# Reading a Nanobody Interface One Substitution at a Time

The target is a pyrrolo-quinoline quinone repeat domain-containing protein from *Reticulibacter mediterranei*. The binder is a nanobody, a single antibody domain that makes most of its contacts through three loops, CDR1, CDR2 and CDR3.

The chemical problem is a mixed surface. One part of the target's site is greasy: a loop running from L33 to F38, plus I73, W75, Y77 and L113. Threaded through it are charges of both signs, with R62, R118 and R119 positive and E76 and E81 negative. A binder has to cover the greasy patches without burying a charge that lacks a partner.

These are computer predictions throughout: both the structures and the outcomes come from a model's own judgement of the interface, and nothing was measured. Residues are numbered sequentially along each chain, not by an antibody scheme.

Target sequence: MLLVEKHLYVAAGSVYALDKETGRQLWQRQIPLVTVLFTQEQIATSLFWKEGRLYVETDAQRLLRLDPQTGTILWEYAEAEAEISPAFSERGDVIYVLTRQQIGTSAYEVTALSAEKRRLLWQQRFVLPAQWDHMQAPTVQEELLLVPLGEVVMVLRTTDGHRLAT

Starting nanobody: QVQLVESGGGLVQAGGSLRLSCAASGYTSSILAMGWFRQAPGKEREGVAAMSLLGGSTLYADSVKGRFTISRDKGKNTVYLQMDSLKPEDTATYYCAAEVSELLQLATIQWGQGTQVTVSS

Predicted structure:
């Protein structure tokens, strides 16, 4: 649940926007499980608000950006055969996606995306020891991206993903 | 450009089984989901079964639940539809479909050419 300006945003299967003073529903956005194949819905699980940008994470390992005024889906991000977990720059104009591949030889990737330019900024790949295979949500602290891996935290520079510490 | 090739259709008696295959080729890293639709003559195309390639979630039309099973080969973009306890009402052209997404864009659908399934009484 997000309370921002005059809106209340709620994830309850769909994403809802309500007028925070009256509780009146402003819009509802159902998120298709297969956005063009079936009319089933994904469940919105997490909401993020970053300086006028509304992001939604779903139970189907997708990250979406919605227009906060209309609920229109502006774009989506997913990787086949993978679990994802996002972190956002302070303004939310850069998205850092931690990806764990479920199939293949790679353990982890971190991808930086420009939300407005809709482009990959950088990507770094890490083959990690099995005892660090414990994916948790990353966080951004100023110029650092903190990636928890169970008993250790991997630290990356936000500008290029260079590994500074473990 | 993703390309989809179906196989496995044919003629079968009621109560029988068939297994359809759909193989994807081309730029397959952009495939987020695959599924099956069907269309009988004079009817609208309807969804039959779909599978997310992101989390493995599956969906079935009510008319086929318990009789049809969608599955995939791990590491390949090949999806199967196992059709058991077939009925004459299942007679249709079956189409494979794939949800395809470019980076940070809306998804589009790619369709296969279709394969005929005929269930005789």
């Amino acid at each position: 649940m997000l309370l921002v300006e005059k809106h209340l945003y709620v994830a309850a299967g769909s994403v809802y926007a309500l007028d925070k003073e009256t509780g009146r529903q402003l819009w509802q956005r159902q998120i298709p499980l297969v956005t063009v194949l079936f009319t089933q819905e994904q469940i919105a699980t997490s909401l993020f608000w970053k300086e006028g940008r509304l992001y939604v994470e779903t139970d189907a390992q997708r990250l979406l950006r919605l227009d906060p005024q209309t609920g229109t889906i502006l774009w989506e991000y997913a990787e086949a055969e993978a679990e994802i977990s996002p972190a956002f720059s302070e303004r939310g104009d850069v998205i850092y996606v931690l990806t764990r591949q479920q199939i293949g030889t790679s353990a982890y990737e971190v991808t930086a995306l420009s939300a407005e330019k809709r482009r990959l900024l950088w990507q770094q790949r890490f083959v990690l020891p099995a005892q660090w295979d414990h994916m948790q949500a990353p966080t951004v602290q100023e110029e650092l991206l903190l990636v928890p891996l169970g008993e250790v935290v991997m630290v990356l520079r936000t500008t290029d993903g260079h590994r500074l510490a473990t | 450009q993703v390309q989809l090739v179906e196989s496995g259709g044919g003629l079968v008696q009621a109560g029988g089984s068939l297994r359809l295959s759909c193989a994807a080729s081309g730029y397959t890293s952009s495939i987020l989901a695959m599924g099956w639709f069907r269309q009988a003559p004079g009817k609208e195309r309807e969804g039959v079964a779909a599978m997310s390639l992101l989390g493995g979630s599956t969906l079935y039309a009510d008319s086929v639940k318990g009789r049809f099973t969608i599955s995939r080969d791990k590491g390949k973009n090949t999806v199967y539809l196992q059709m058991d306890s077939l009925k004459p009402e299942d007679t249709a052209t079956y189409y494979c479909a794939a949800e395809v997404s470019e980076l940070l864009q809306l998804a589009t659908i790619q369709w296969g050419q279709g394969t005929q399934v005929t269930v005789s009484s």

In the starting design, CDR3 did much of the work. Binder L104 lay against the target's W75, Y77, L113 and R118, while binder E99 formed a salt bridge with R62. In CDR2, binder A50 and L59 met F38. Each step below changed the best design so far, called the parent.

## Step 1: L53F and G55D

Both substitutions were in CDR2, and the starting design was the parent. The pair is predicted to bind better, so it became the new parent.

Position 53 paired backbone to backbone with the target's E81 before and after the change, so that link did not depend on the side chain. Position 55 had no steady target contact as glycine or as aspartate. The listed contacts therefore do not explain the gain, and it cannot be assigned to either substitution.

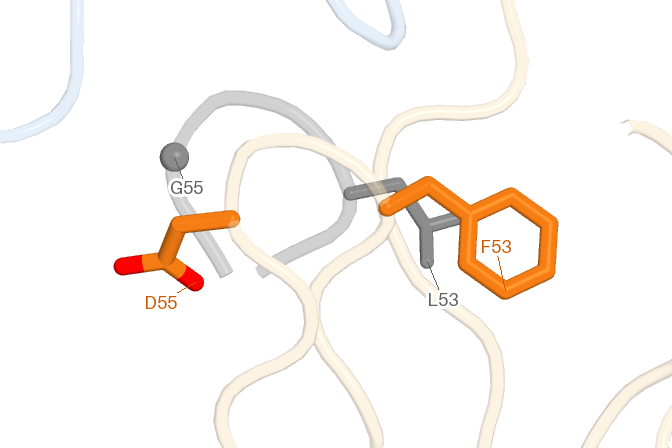
Close-up of L53F and G55D, with the old side chains gray and the new ones orange; no target residue is close enough to be drawn. Dashes in these pictures mark polar contacts in a single prediction; a bond that most other predictions lack is treated as absent in the text.

## Step 2: L103V and Q105W

Here two CDR3 positions changed together. Predicted affinity decreases sharply, and the parent stayed in place.

In the parent, L103 lay against the target's Y77, L113, R119 and L120, and Q105 paired backbone to backbone with E76. For the variant, the model could not settle on a trustworthy placement, so its new contacts cannot be read. Valine is smaller than leucine and tryptophan far bulkier than glutamine, but nothing here separates the two effects.

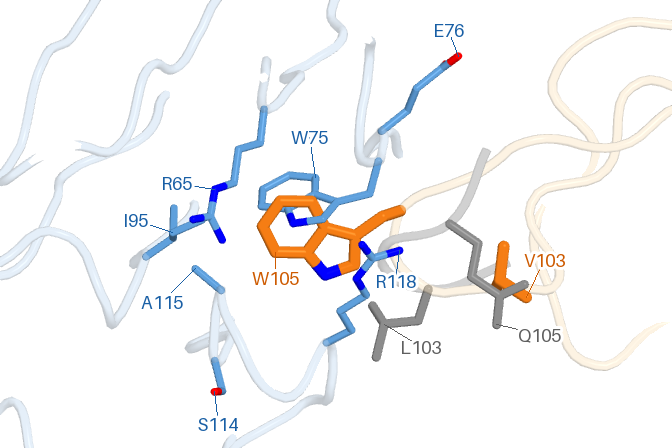
Close-up of L103V and Q105W, with the variant laid onto the earlier design's pose, near target residues W75, E76, S114 and R118.

## Step 3: S52I

This was a single substitution in CDR2. It is predicted to be advantageous, and it was carried forward.

S52 had no steady contact with the target. I52 rested against the target's L33. The likely reason is simple: isoleucine offers a greasy surface to a greasy neighbor, where serine was small and polar. Because nothing else changed, the gain belongs to this substitution.

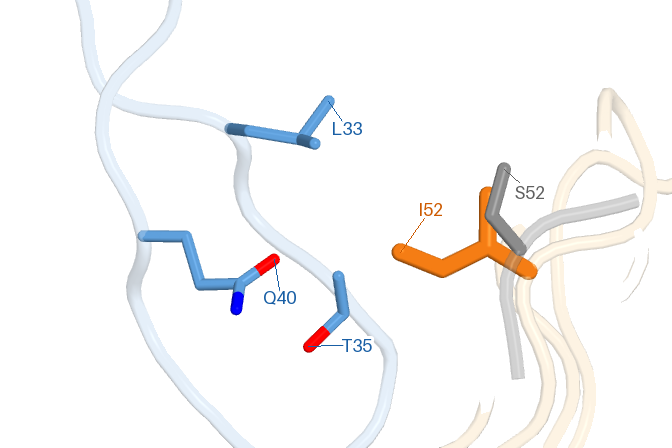
Close-up of S52I with target residues L33, T35 and Q40.

## Step 4: L106P and A107E

These were neighboring substitutions in CDR3. Together they are computed to be strongly unfavorable, and the parent was kept.

L106 had covered the target's I73, and A107 had only a marginal contact with E76. The variant gave no reliable pose, so the fate of those contacts is unknown. One plausible contributor is the new glutamate, which would bring negative charge toward a region where the target already has E76. The proline may matter as much or more.

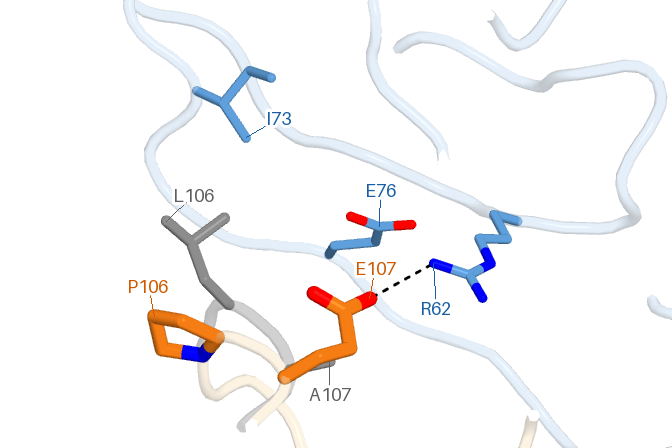
Close-up of L106P and A107E with target residues R62, I73 and E76.

## Step 5: S30N, G35E, E102Q and A107R

Four substitutions arrived at once, two in CDR1 and two in CDR3. The set is expected to help, and all four entered the new parent.

The clearest new contact was at 107, where arginine formed a salt bridge with the target's E76, though it also sat near the like-charged R62. E102Q kept a faint touch on E76. N30 lost the slight contacts S30 had made with A78 and A80, and E35 only grazed V34.

The unchanged binder E99 also shifted. It gave up its salt bridge with R62 and instead hydrogen-bonded to T35, both side chain and backbone, while resting on V34. Opposite charges meeting at E76 may be part of the gain, but the four substitutions were not separated.

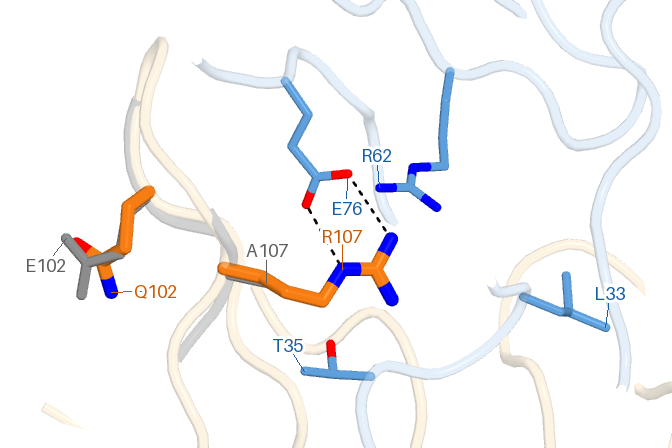
Close-up of E102Q and A107R with target residues L33, T35, R62 and E76.

## Step 6: E99T and R107A

Both substitutions fell in CDR3. The pair is predicted to bind worse, and the parent stayed.

T99 still touched the target's V34 and hydrogen-bonded to its backbone, but the bonds to T35 were gone. A107 kept a hydrogen bond to E76 through its own backbone, without the salt bridge R107 had made. Losing that charge pairing is a reasonable suspect, although the change at 99 could equally be responsible.

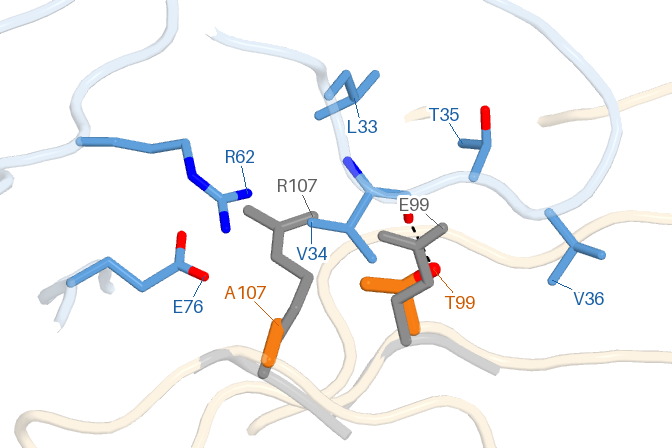
Close-up of E99T and R107A with target residues V34, T35, R62 and E76.

## Step 7: L54I and R107H

One substitution was in CDR2, the other in CDR3. Predicted affinity decreases, so neither was kept.

I54 still lay against the target's Q61, E81 and A82, but it lost A60 and the backbone pairing with A80 that L54 had made. H107 hydrogen-bonded to both R62 and E76, in place of arginine's salt bridge with E76. Histidine usually carries less positive charge than arginine, which may weaken its hold on E76. The share due to each position is unresolved.

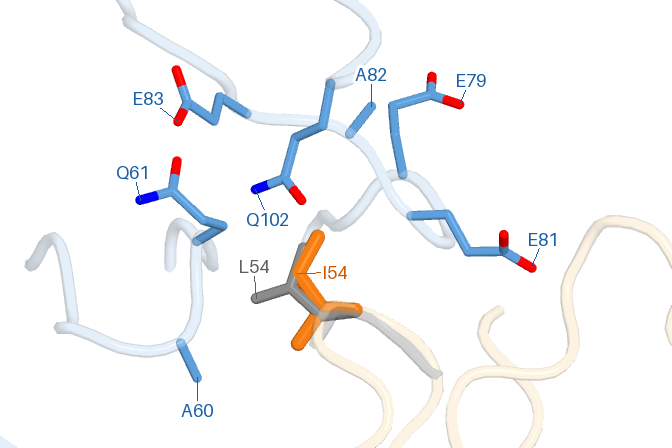
Close-up of L54I with target residues A60, Q61, E81 and A82.

## Step 8: L54Y

Position 54 in CDR2 now changed alone. The substitution is predicted to be tolerated, with essentially no change, and the parent was retained.

Y54 kept the target's A60 and Q61 and the backbone pairing with A80, while losing contact with E81 and A82. Tyrosine, like leucine, is large enough to cover A60 and Q61, which probably explains the even result.

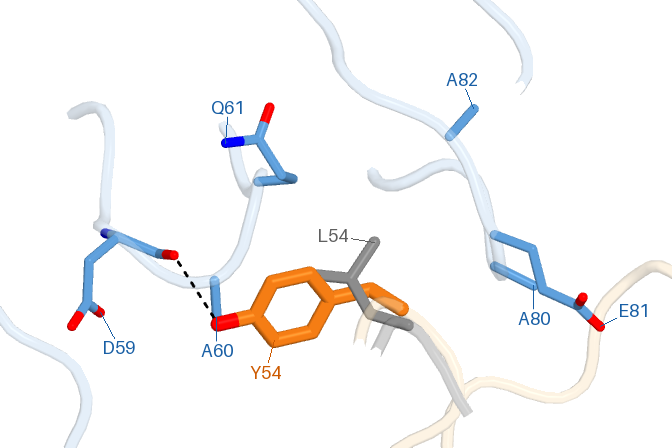
Close-up of L54Y with target residues A60, Q61, A80 and E81.

## Step 9: E99L

This single CDR3 substitution replaced a charged side chain with a greasy one of similar length. It is expected to hurt, and the parent stayed.

L99 still lay against the target's V34, but it lost the hydrogen bonds E99 had made to T35. Elsewhere, R107 gained a bond to the backbone of L33, and L32 lost its contact with A78. The simplest inference is that leucine cannot replace glutamate's polar bonds, even beside a greasy neighbor.

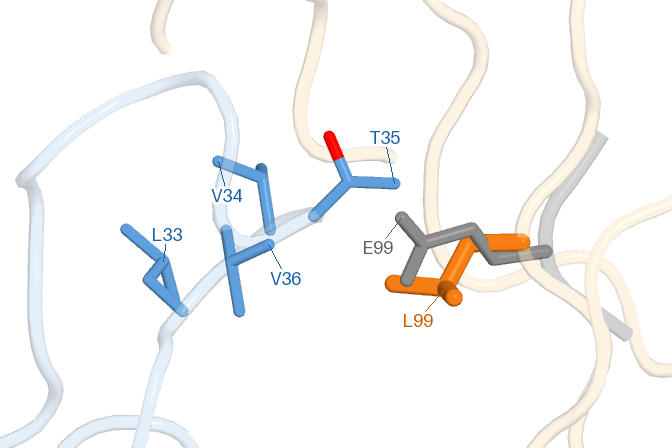
Close-up of E99L with target residues L33, V34, T35 and V36.

## Step 10: F53E and L104W

CDR2 and CDR3 each took one substitution. The combination is predicted to be severely damaging, and it was set aside.

E53 came close to the target's E81, placing like charges together. W104 kept W75, L113 and R118 and added S114 and A115, but lost Y77 and both of L104's backbone hydrogen bonds, to E76 and R118. Its side chain did bond to the backbone of R118. Repulsion at E81 probably contributed, though the rearrangement around 104 leaves the blame shared.

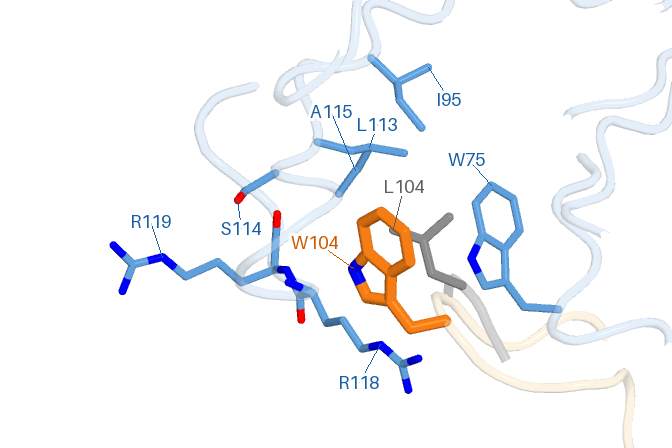
Close-up of L104W with target residues W75, L113, S114 and R118.

## Step 11: E99Y and Q105G

Two CDR3 positions changed here. The pair is computed to be highly unfavorable, and the parent was unchanged.

E99 had bonded to the target's T35 and rested on V34, while Q105 had paired through its backbone with E76. The variant had no dependable pose, so its contacts cannot explain the drop. Tyrosine does lack glutamate's negative charge, but glycine's added flexibility at 105 is an equally open possibility.

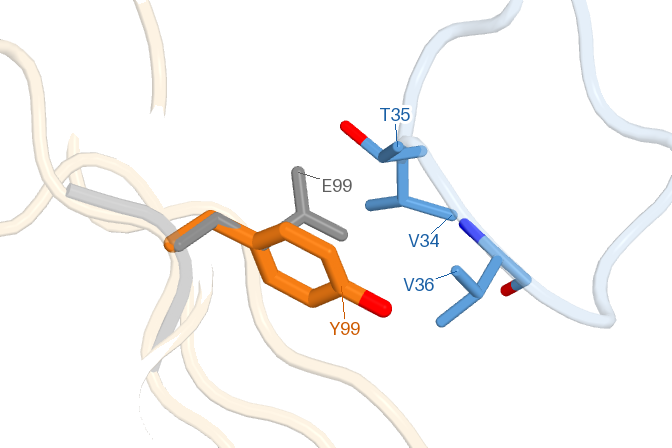
Close-up of E99Y, with the variant laid onto the earlier design's pose, near target residues V34, T35 and V36.

## Step 12: L54F

Position 54 changed alone again, this time to phenylalanine. Predicted affinity is about level with the parent, which was kept.

F54 held the target's A60 and Q61 and the backbone pairing with A80, and lost E81 and A82. That is the same pattern seen with Y54. It suggests that a large side chain suffices here, whether or not it carries tyrosine's hydroxyl.

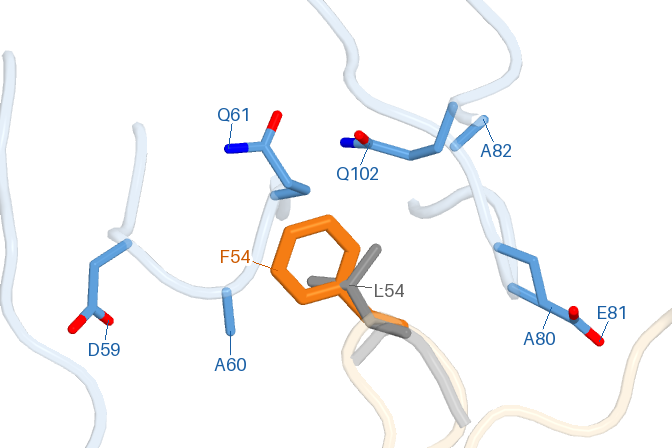
Close-up of L54F with target residues A60, Q61, A80 and E81.

## Step 13: A50V, L59Y, L103Y and L104V

Two CDR2 and two CDR3 substitutions were combined. The set is predicted to bind worse, and none was carried forward.

V50 lost the target's F38 and only brushed V34. Y59 also gave up F38, taking L33 instead while keeping Q40. Y103 kept Y77 but lost R119. V104 kept W75, L113 and R118 and gained R119, yet lost Y77 and both backbone hydrogen bonds. Valine's smaller size may leave part of the greasy patch less covered, but four changes at once prevent a firm assignment.

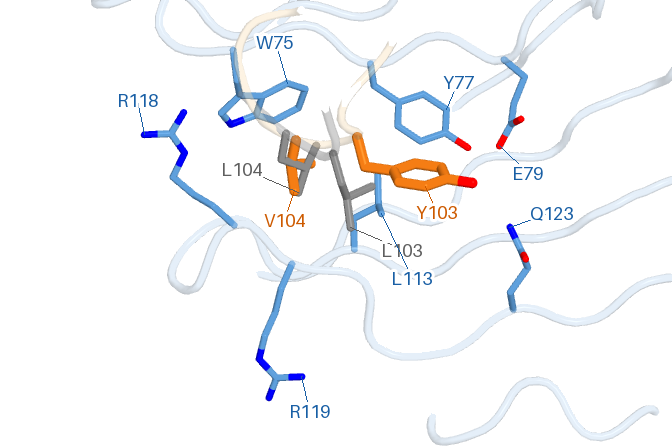
Close-up of L103Y and L104V with target residues W75, Y77, L113 and R119.

## Step 14: L104Q and R107N

Both substitutions were in CDR3. Predicted affinity decreases by a wide margin, and the parent stood.

Q104 lost the target's W75, Y77 and L113, leaving only faint contact with K117 and R118. N107 still hydrogen-bonded to E76 but could not form a salt bridge. Binder E99 moved back to R62 and lost V34 and the backbone of T35. Polar glutamine is a poor match for the greasy surface L104 had covered, which is a likely part of the loss.

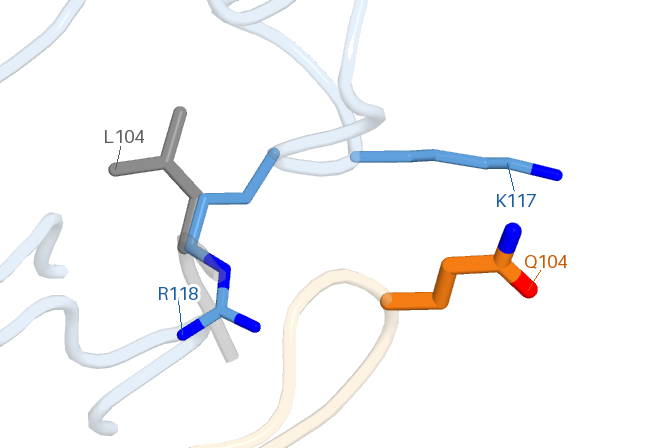
Close-up of L104Q, with the old binder laid onto the new pose, near target residues K117 and R118.

## Step 15: I31V, L32W, E99S and L106I

This set had two substitutions in CDR1 and two in CDR3. It is expected to hurt badly, and the parent was retained.

V31 kept the same slight touch on the target's A80. W32 left A78 and A80 for L33 and R62. I106 kept I73 and added L74. S99, however, had only a marginal contact with T35, and the unchanged L104 lost its backbone bonds to E76 and R118. Serine is shorter than glutamate and uncharged, which may explain the lost bonds at T35, but not necessarily the whole drop.

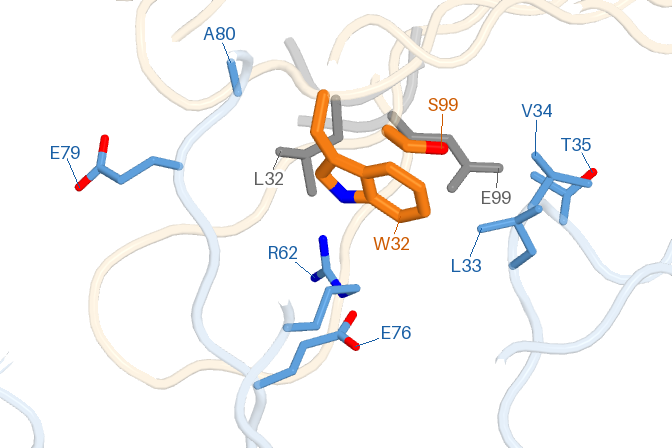
Close-up of L32W and E99S with target residues L33, T35, R62 and A80.

## Step 16: F53S, L54R, L59T and L106R

Three CDR2 substitutions were joined by one in CDR3. The group is predicted to be greatly damaging, and the parent remained.

S53 kept only slight contact with the target's A80 and E81. R54 kept Q61 and the backbone pairing with A80, but lost A60, E81 and A82. T59 held F38 and Q40 and even gained a hydrogen bond to Q40. R106 exchanged its greasy contact with I73 for a bond to that residue's backbone, and framework R72 lost its salt bridge with E81. Putting a charged side chain against I73 is one probable cost among several.

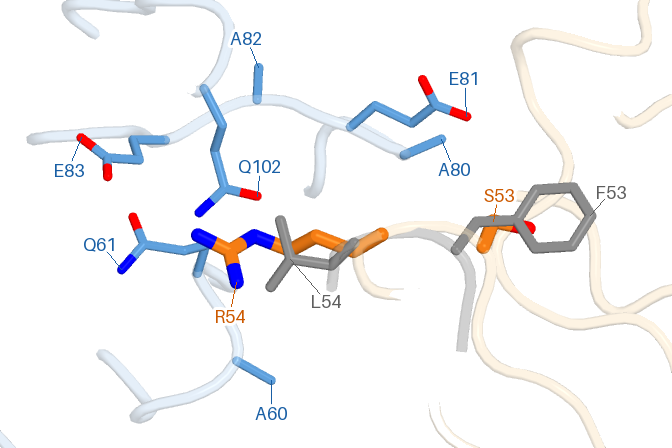
Close-up of F53S and L54R with target residues A60, Q61, A80 and E81.

## Step 17: L104P and L106W

Two CDR3 leucines were replaced. The pair is computed to be profoundly unfavorable, and the parent was not changed.

P104 kept the target's R118, including a backbone hydrogen bond, but lost W75, Y77, L113 and the backbone pairing with E76. W106 kept I73 and reached L64 and E76 as well. Since 106 gained contacts while 104 lost them, proline's smaller greasy surface is the likelier problem, though the two were never tested apart.

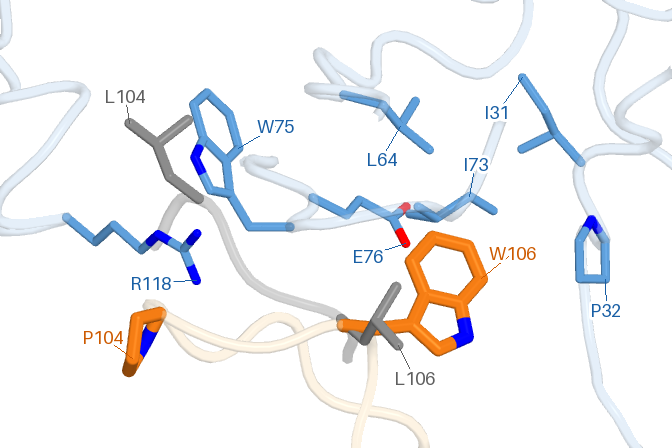
Close-up of L104P and L106W, with the old binder laid onto the new pose, near target residues L64, I73, W75 and R118.

## What this target wants from a binder

The best design overall is the parent that emerged from step 5. It carries S30N, G35E, S52I, L53F, G55D, E102Q and A107R, and is predicted to bind far better than the starting design.

Best nanobody: QVQLVESGGGLVQAGGSLRLSCAASGYTSNILAMEWFRQAPGKEREGVAAMIFLDGSTLYADSVKGRFTISRDKGKNTVYLQMDSLKPEDTATYYCAAEVSQLLQLRTIQWGQGTQVTVSS

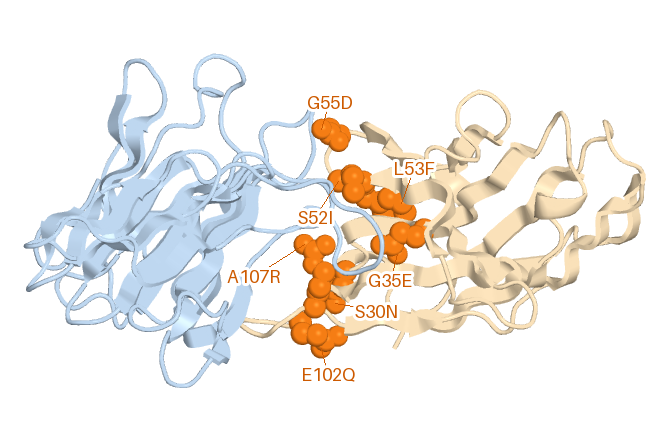
The whole final complex, with the target pale blue, the binder pale orange, and the side chains that differ from the start shown as orange spheres.

The predictions favor a greasy CDR3 core. Leucine at 104 covers the target's W75, Y77 and L113. Valine, tryptophan, glutamine and proline all appeared there in losing sets, though always with partners. Leucines at 103 and 106 also look worth keeping, with the same doubt.

Around that core, the predictions favor well-placed charge. Glutamate at 99 bonds to T35. Leucine there was worse on its own, and threonine, tyrosine and serine came in losing combinations. Arginine at 107 pairs with E76, and sets that replaced it with alanine, histidine or asparagine all fell behind.

In CDR2, isoleucine at 52 is the clearest single gain, set against L33. Position 54 accepts leucine, tyrosine or phenylalanine about equally, so it needs bulk more than one exact shape. Phenylalanine at 53 came in with a winning pair, while glutamate and serine there came in losing sets.

What to avoid, on these predictions, is negative charge near E76 or E81, polar or undersized side chains against the W75 patch, and changes at 105, where both attempts, each paired with another substitution, left no reliable pose. Whether any of these designs binds in reality remains unknown.